Reading a minibinder's interface with a chemotaxis protein

The starting design is a 65-residue minibinder with three helices, set against a helical face of a bacterial chemotaxis protein.

Target: MTTLRSSISDTVNDINKLLIRTRDPEHEKRLRRLRRIYFALWEEVIRQEIASNTHEFKEAIEALEEADAAVEAAKQDMENIVKAINKSVSAAKAVDKVVKLGIDLIA

Starting design: EPTLKDRILIYLSGFSSEEFEENAYEVIEEFVEESFGDLLSDDEREEMVENLYVTMSDEWKALIQ

Predicted structure:
């Protein structure tokens, strides 16, 4: 069973793996900002004790799963890194709709 | 309002390289336990600590040069 907590954790792990491989400073900057955002979201999901079984959580989990798939493709072919970053931004927005931190996300 | 990650980085910013290598993992474990306690299962706690350690290793090195 995929939970919101575990999906965020997977995305943080994925971002760290992309940071090891990226050589482009602009992609690195975006990934480091996303990592910081994802840790803030992860902390808030835990503090709110958010369960995985609501309609709101399902959309966020699906967005995170799409981001993880895009990161996996980028690990195989770094031409996909922009798609992976964009999907990760979209997933962070979906999680923020759940936790309502109002994090300033760069599109 | 600093996040857990930011609080840990601030604390570790005062460490030497030897102190970081010897102690950072335990420091991170303590911060996670203090912040979340029983809100995480053992597996969830271990996963968060590991991700924080990788992140701190990267960010701490950039911070202290």
């Amino acid at each position: 069973m995929t939970t919101l907590r575990s999906s965020i954790s997977d995305t943080v792990n994925d971002i760290n793996k992309l940071l090891i491989r990226t050589r482009d400073p602009e992609h690195e900057k975006r990934l480091r900002r996303l990592r910081r955002i994802y840790f803030a979201l992860w902390e808030e999901v835990i503090r709110q004790e958010i369960a995985s079984n609501t309609h709101e959580f399902k959309e966020a989990i699906e967005a995170l799963e799409e981001a993880d798939a895009a990161v996996e493709a980028a690990k195989q072919d770094m031409e996909n890194i922009v798609k992976a970053i964009n999907k990760s931004v979209s997933a962070a927005k979906a999680v923020d709709k759940v936790v309502k931190l109002g994090i300033d996300l760069i599109a | 309002e600093p996040t857990l990650k930011d609080r840990i980085l601030i604390y570790l910013s005062g460490f030497s390289s030897e102190e970081f290598e010897e102690n950072a993992y335990e420091v991170i474990e303590e911060f996670v336990e203090e912040s979340f306690g029983d809100l995480l299962s053992d597996d969830e706690r271990e996963e968060m600590v590991e991700n924080l350690y990788v992140t701190m290793s990267d960010e701490w090195k950039a911070l202290i040069q």

The binder's third helix runs along the target from R5 past S9, N16, W42 and F39 to R32 and R35. Its second helix and the following loop cover the target's I46, while its first helix lies near the target's R36, F39 and E43.

All structures and effects described here are computational predictions, judged at the interface, and none is measured. Each mutant is compared with the parent, the best design so far.

1. The first mutant has S to D at position 35 and E to W at position 59. Binder S35 grazes target R47, and binder E59 forms a salt bridge with target R35. Before we order it, do you expect binding to suffer?

Result: Yes, predicted binding suffers badly, and no reliable pose emerges. Losing the salt bridge may matter, but the substitutions cannot be judged separately here.

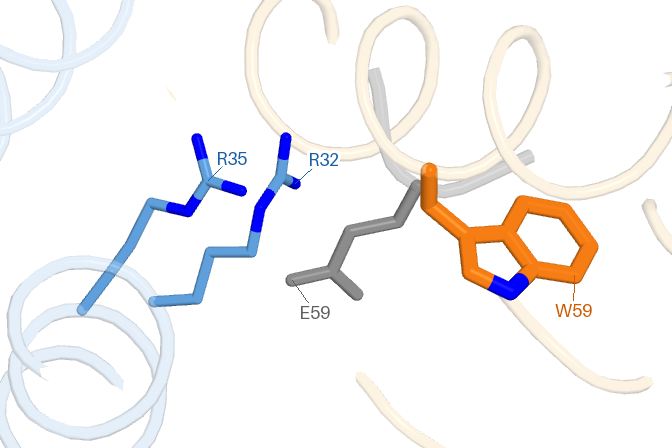
E to W at position 59 near target R32 and R35, with the old side chain gray, the new one orange and target residues blue. Only one of the repeated predictions is pictured each time, with dashes for its possible hydrogen bonds; the text counts only contacts that most of the models share.

2. Take L to F at position 4 with L to M at position 52. Binder L4 makes a backbone hydrogen bond to target E43, and L52 rests on target F39. True or false: this mutant is predicted to bind less tightly than the parent.

Result: True, by a wide margin, and its placement is uncertain. Both side chains stay hydrophobic, so shape may be the difficulty at either site.

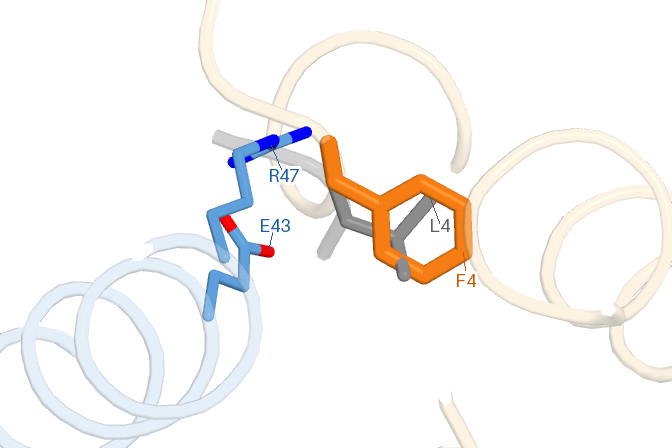
L to F at position 4, with target E43 and R47.

3. Now pair S to D at position 35 with N to L at position 51. Binder S35 skims target R47, while N51 hydrogen-bonds to target S9 and lies against V12 and W42. How does this mutant stack up against the parent?

Result: Ahead in predicted binding, so both substitutions carry forward. L51 gives up the hydrogen bond but packs against target S9, V12, N13 and W42. D35 only brushes target R47, and binder K5 gains a backbone hydrogen bond to target E43. Leucine plausibly suits the nonpolar V12 and W42 better than an amide does, though neither substitution is tested alone.

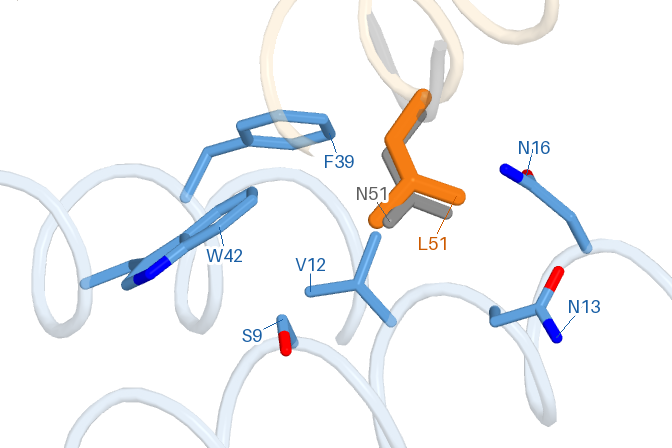
N to L at position 51, among target S9, V12, N13, N16, F39 and W42.

4. Consider A to V at position 62, where the third helix has no consistent contact with the target. Would you expect this to hurt binding?

Result: No, it is predicted to help, and V62 joins the parent. The valine just reaches target R32. It may add a little nonpolar cover at the edge, but so light a contact hardly explains the gain.

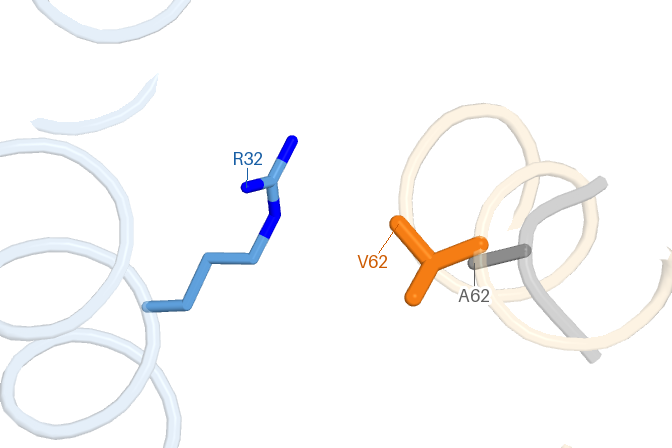
A to V at position 62, beside target R32.

5. This mutant combines F to V at position 36 with L to W at position 40. Binder F36 lies across target E43, I46 and R47, and L40 also leans on I46. True or false: predicted binding weakens.

Result: True, and sharply, with no dependable pose. Shrinking one side chain and enlarging the other probably spoils the fit around target I46.

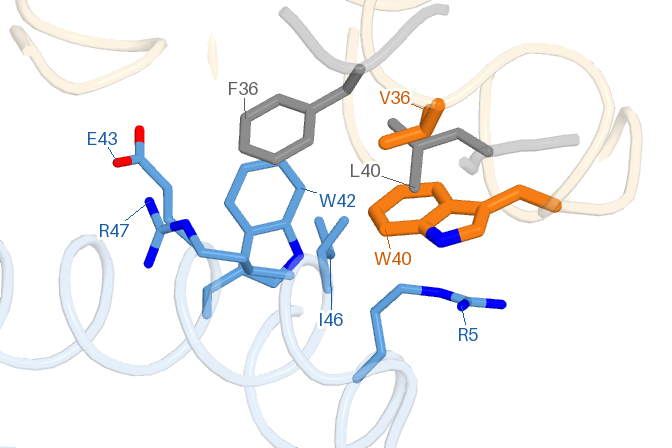
F to V at position 36 and L to W at position 40, with target R5, W42, E43, I46 and R47.

6. Try L to F at position 40 with E to L at position 59. Binder L40 contacts target I46, and E59 pairs with target R35. Where does this mutant stand against the parent?

Result: Far behind in the prediction, without a trustworthy pose. Both mutants that remove E59 have fared poorly, which suggests its charge is useful, but each carries a second substitution.

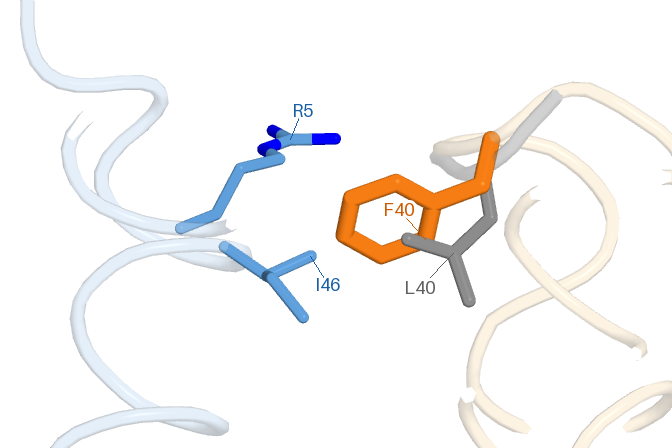
L to F at position 40, laid onto the parent's pose, with target R5 and I46.

7. Next comes L to F at position 39. Binder L39 touches target I46, and its backbone hydrogen-bonds to target R5. Before this goes on the order sheet, is it likely to hurt binding?

Result: Yes, predicted binding falls steeply. Yet the phenylalanine keeps both interactions and also reaches target E49. The contacts do not explain the loss, a reminder that touching more need not mean fitting better.

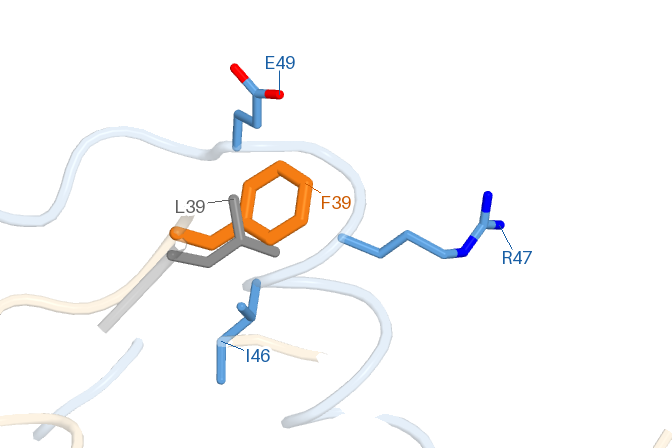
L to F at position 39, with target I46, R47 and E49.

8. Look at T to S at position 55. Binder T55 hydrogen-bonds to target N16 and nestles against target R35 and F39. True or false: the mutant is expected to bind less tightly.

Result: True, much less tightly. S55 still touches target R35 and F39, but its hydrogen bond goes to R35 instead of N16, and binder K5 loses its packing on target R36. Threonine's methyl group may both fill space and aim the hydroxyl toward N16.

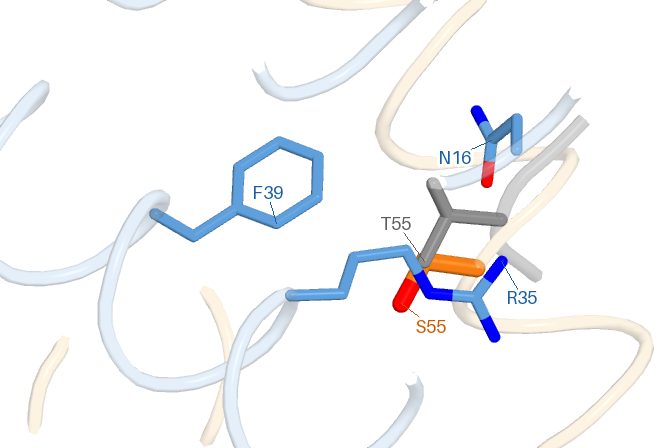
T to S at position 55, with target N16, R35 and F39.

9. Here we have F to H at position 36 and E to Y at position 44. Binder F36 covers target E43, I46 and R47, and E44 makes a salt bridge with target R5. How does the pair compare with the parent?

Result: Its predicted binding is far weaker, and the pose is unresolved. A more polar ring over target I46 or the missing charge beside R5 could each be responsible.

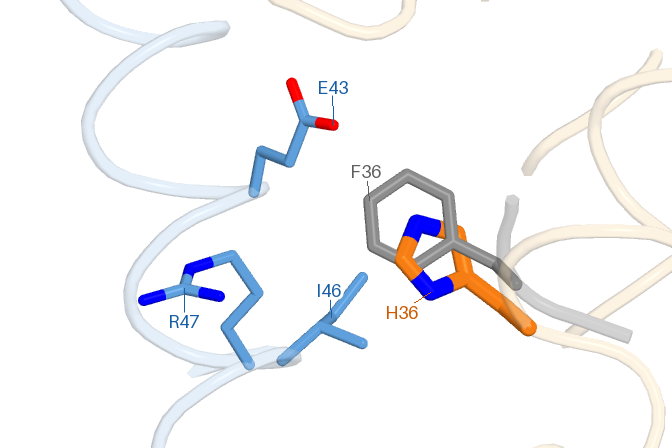
F to H at position 36, with target E43, I46 and R47.

10. What about T to A at position 55? The binder's threonine hydrogen-bonds to target N16 and contacts R35 and F39. Should we expect alanine to hurt?

Result: Yes, the modelled loss is large. A55 still meets target R35 and F39 but cannot make the side-chain hydrogen bond, and binder K5 again leaves target R36. Serine and alanine both lack threonine's branch and both lose the bond to N16, so shape and hydroxyl probably work together.

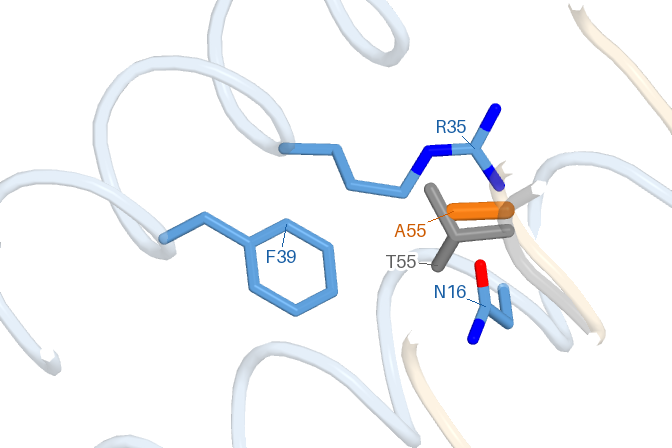
T to A at position 55, with target N16, R35 and F39.

11. Take E to R at position 44, where the binder's glutamate pairs with target R5. True or false: computed binding is weaker than the parent's.

Result: True, drastically so, and no convincing pose is found. Repulsion between two arginines, in place of a salt bridge, is the likely cause.

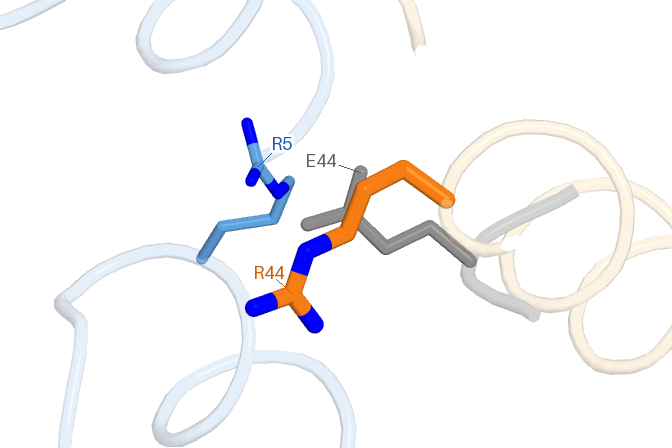
E to R at position 44, with target R5.

12. Now make it E to D at position 44, again at the salt bridge with target R5. How does this mutant measure up to the parent?

Result: Far behind in predicted binding. D44 scarcely reaches target R5, and binder L39 loses its backbone hydrogen bond to that arginine. New packing of binder L4 on target E43 and binder L51 on target F39 does not compensate. Aspartate is one carbon shorter, so the position seems to need reach as well as negative charge.

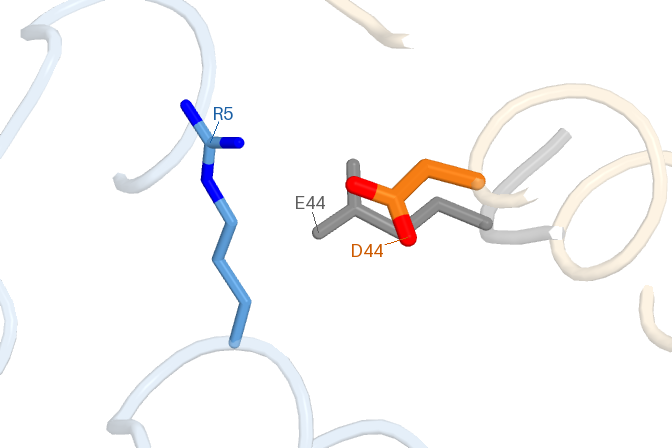
E to D at position 44, with target R5.

13. Combine L to R at position 40 with L to Y at position 51. Binder L40 sits on target I46, and L51 on target S9, V12, N13 and W42. Before we order this one, do you predict any harm to binding?

Result: Yes, the predicted harm is severe, and the binder cannot be placed reliably. Arginine would bring positive charge near target R5, and tyrosine may crowd the leucine's site. Either could be enough.

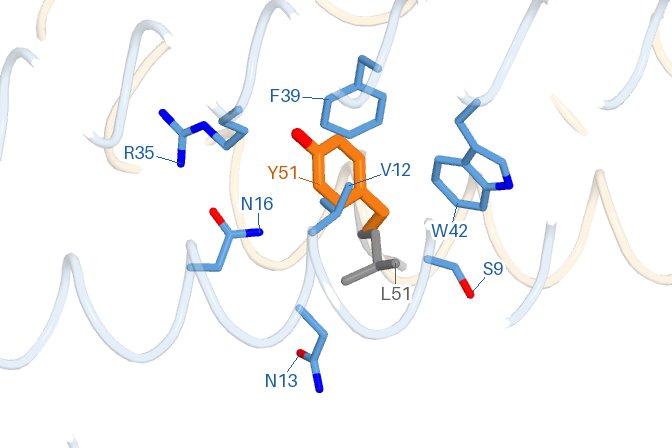
L to Y at position 51, laid onto the parent's pose, with target S9, V12, N13, N16, R35, F39 and W42.

14. Consider V to I at position 27, a second-helix residue that makes no lasting contact with the target. True or false: predicted binding drops.

Result: True, it drops a long way, and the pose becomes uncertain. Interface contacts offer no explanation. Perhaps the extra carbon disturbs packing among the binder's own helices.

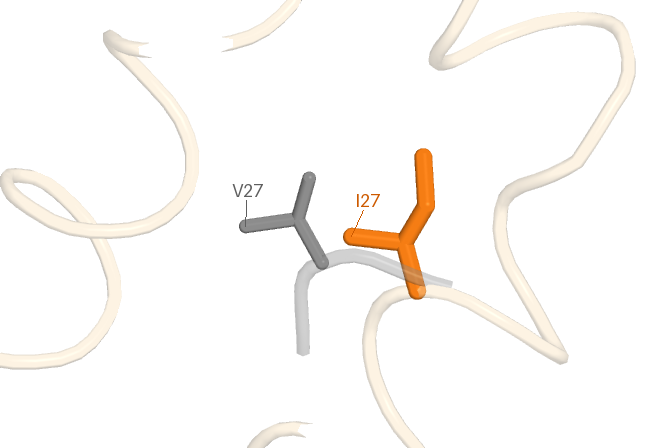
V to I at position 27, with no target residue close enough to be drawn.

15. This time L to F at position 40 comes alone, replacing the loop leucine that rests on target I46. How does it stack up against the parent?

Result: Far behind, by prediction. F40 contacts target R5 and I46, and binder L51 gains target F39. However, binder L39 loses its hold on both R5 and I46, and binder E47 loses its hydrogen bond to target S9. The ring seems to displace its neighbours, which could also account for mutant 6 without involving E59.

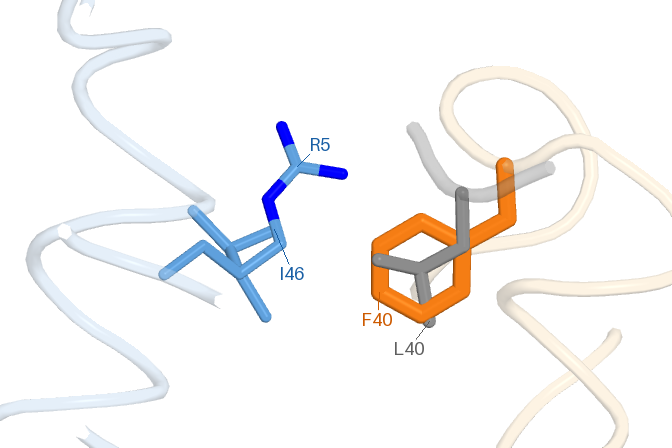
L to F at position 40, with target R5 and I46.

16. Try D to Y at position 35. In the current parent, binder D35 forms a salt bridge with target R47. Is the substitution likely to hurt binding?

Result: Yes, predicted binding is much weaker. Y35 finds no stable partner on the target, although binder L4 gains packing on target E43. The lost charge pair is the likely reason, suggesting that aspartate contributes more than its light contact in mutant 3 implied.

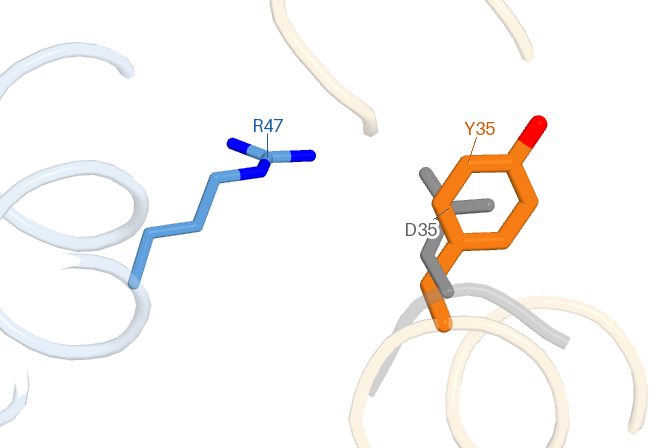
D to Y at position 35, with target R47.

17. Take K to Y at position 5. Binder K5 lies against target R36 and F39, close to the arginine's like charge, and its backbone hydrogen-bonds to target E43. True or false: the mutant is predicted to bind less tightly.

Result: False; it is predicted to bind more tightly, and Y5 is kept. Tyrosine preserves the packing and the backbone bond. Binder L4 now packs on target E43 and binder E59 also pairs with target R32, while binder T3 and V54 lose contact with target A40 and N16 respectively. The ring probably helps by covering the same patch without repelling R36.

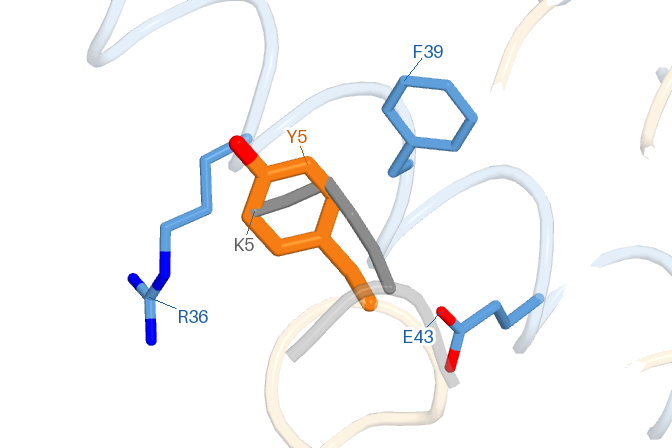
K to Y at position 5, with target R36, F39 and E43.

Mutant 17 is the best design overall, with a confidently modelled interface and predicted binding far better than the start's. It carries K to Y at position 5, S to D at position 35, N to L at position 51 and A to V at position 62.

Final design: EPTLYDRILIYLSGFSSEEFEENAYEVIEEFVEEDFGDLLSDDEREEMVELLYVTMSDEWKVLIQ

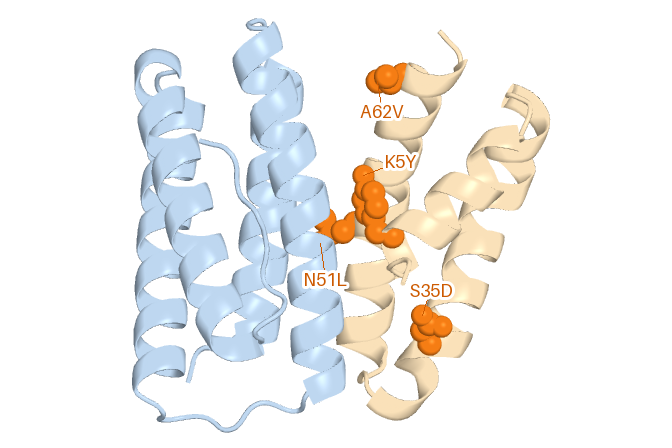
The whole final complex, with the target pale blue, the binder pale orange and side chains that differ from the start as orange spheres.

So what does this target want? The predictions favor a closely fitted hydrophobic centre bordered by acidic side chains. In the centre, binder F36, L39 and L40 cover target I46, M48 and L51 meet target W42, and Y5 and L52 meet target F39. Threonine at position 55 supplies both packing and a hydrogen bond to target N16, and valine is preferred to alanine at position 62.

Around the border, binder E44 pairs with target R5, D35 with target R47, D6 with target R36, and D58 and E59 with target R32 and R35. Among these, single substitutions support only glutamate at 44 and aspartate at 35.

The predictions argue against positive charge facing the target's arginines, phenylalanine at binder positions 39 and 40, shorter side chains at 44 and 55, and even a modest enlargement of V27, away from the interface.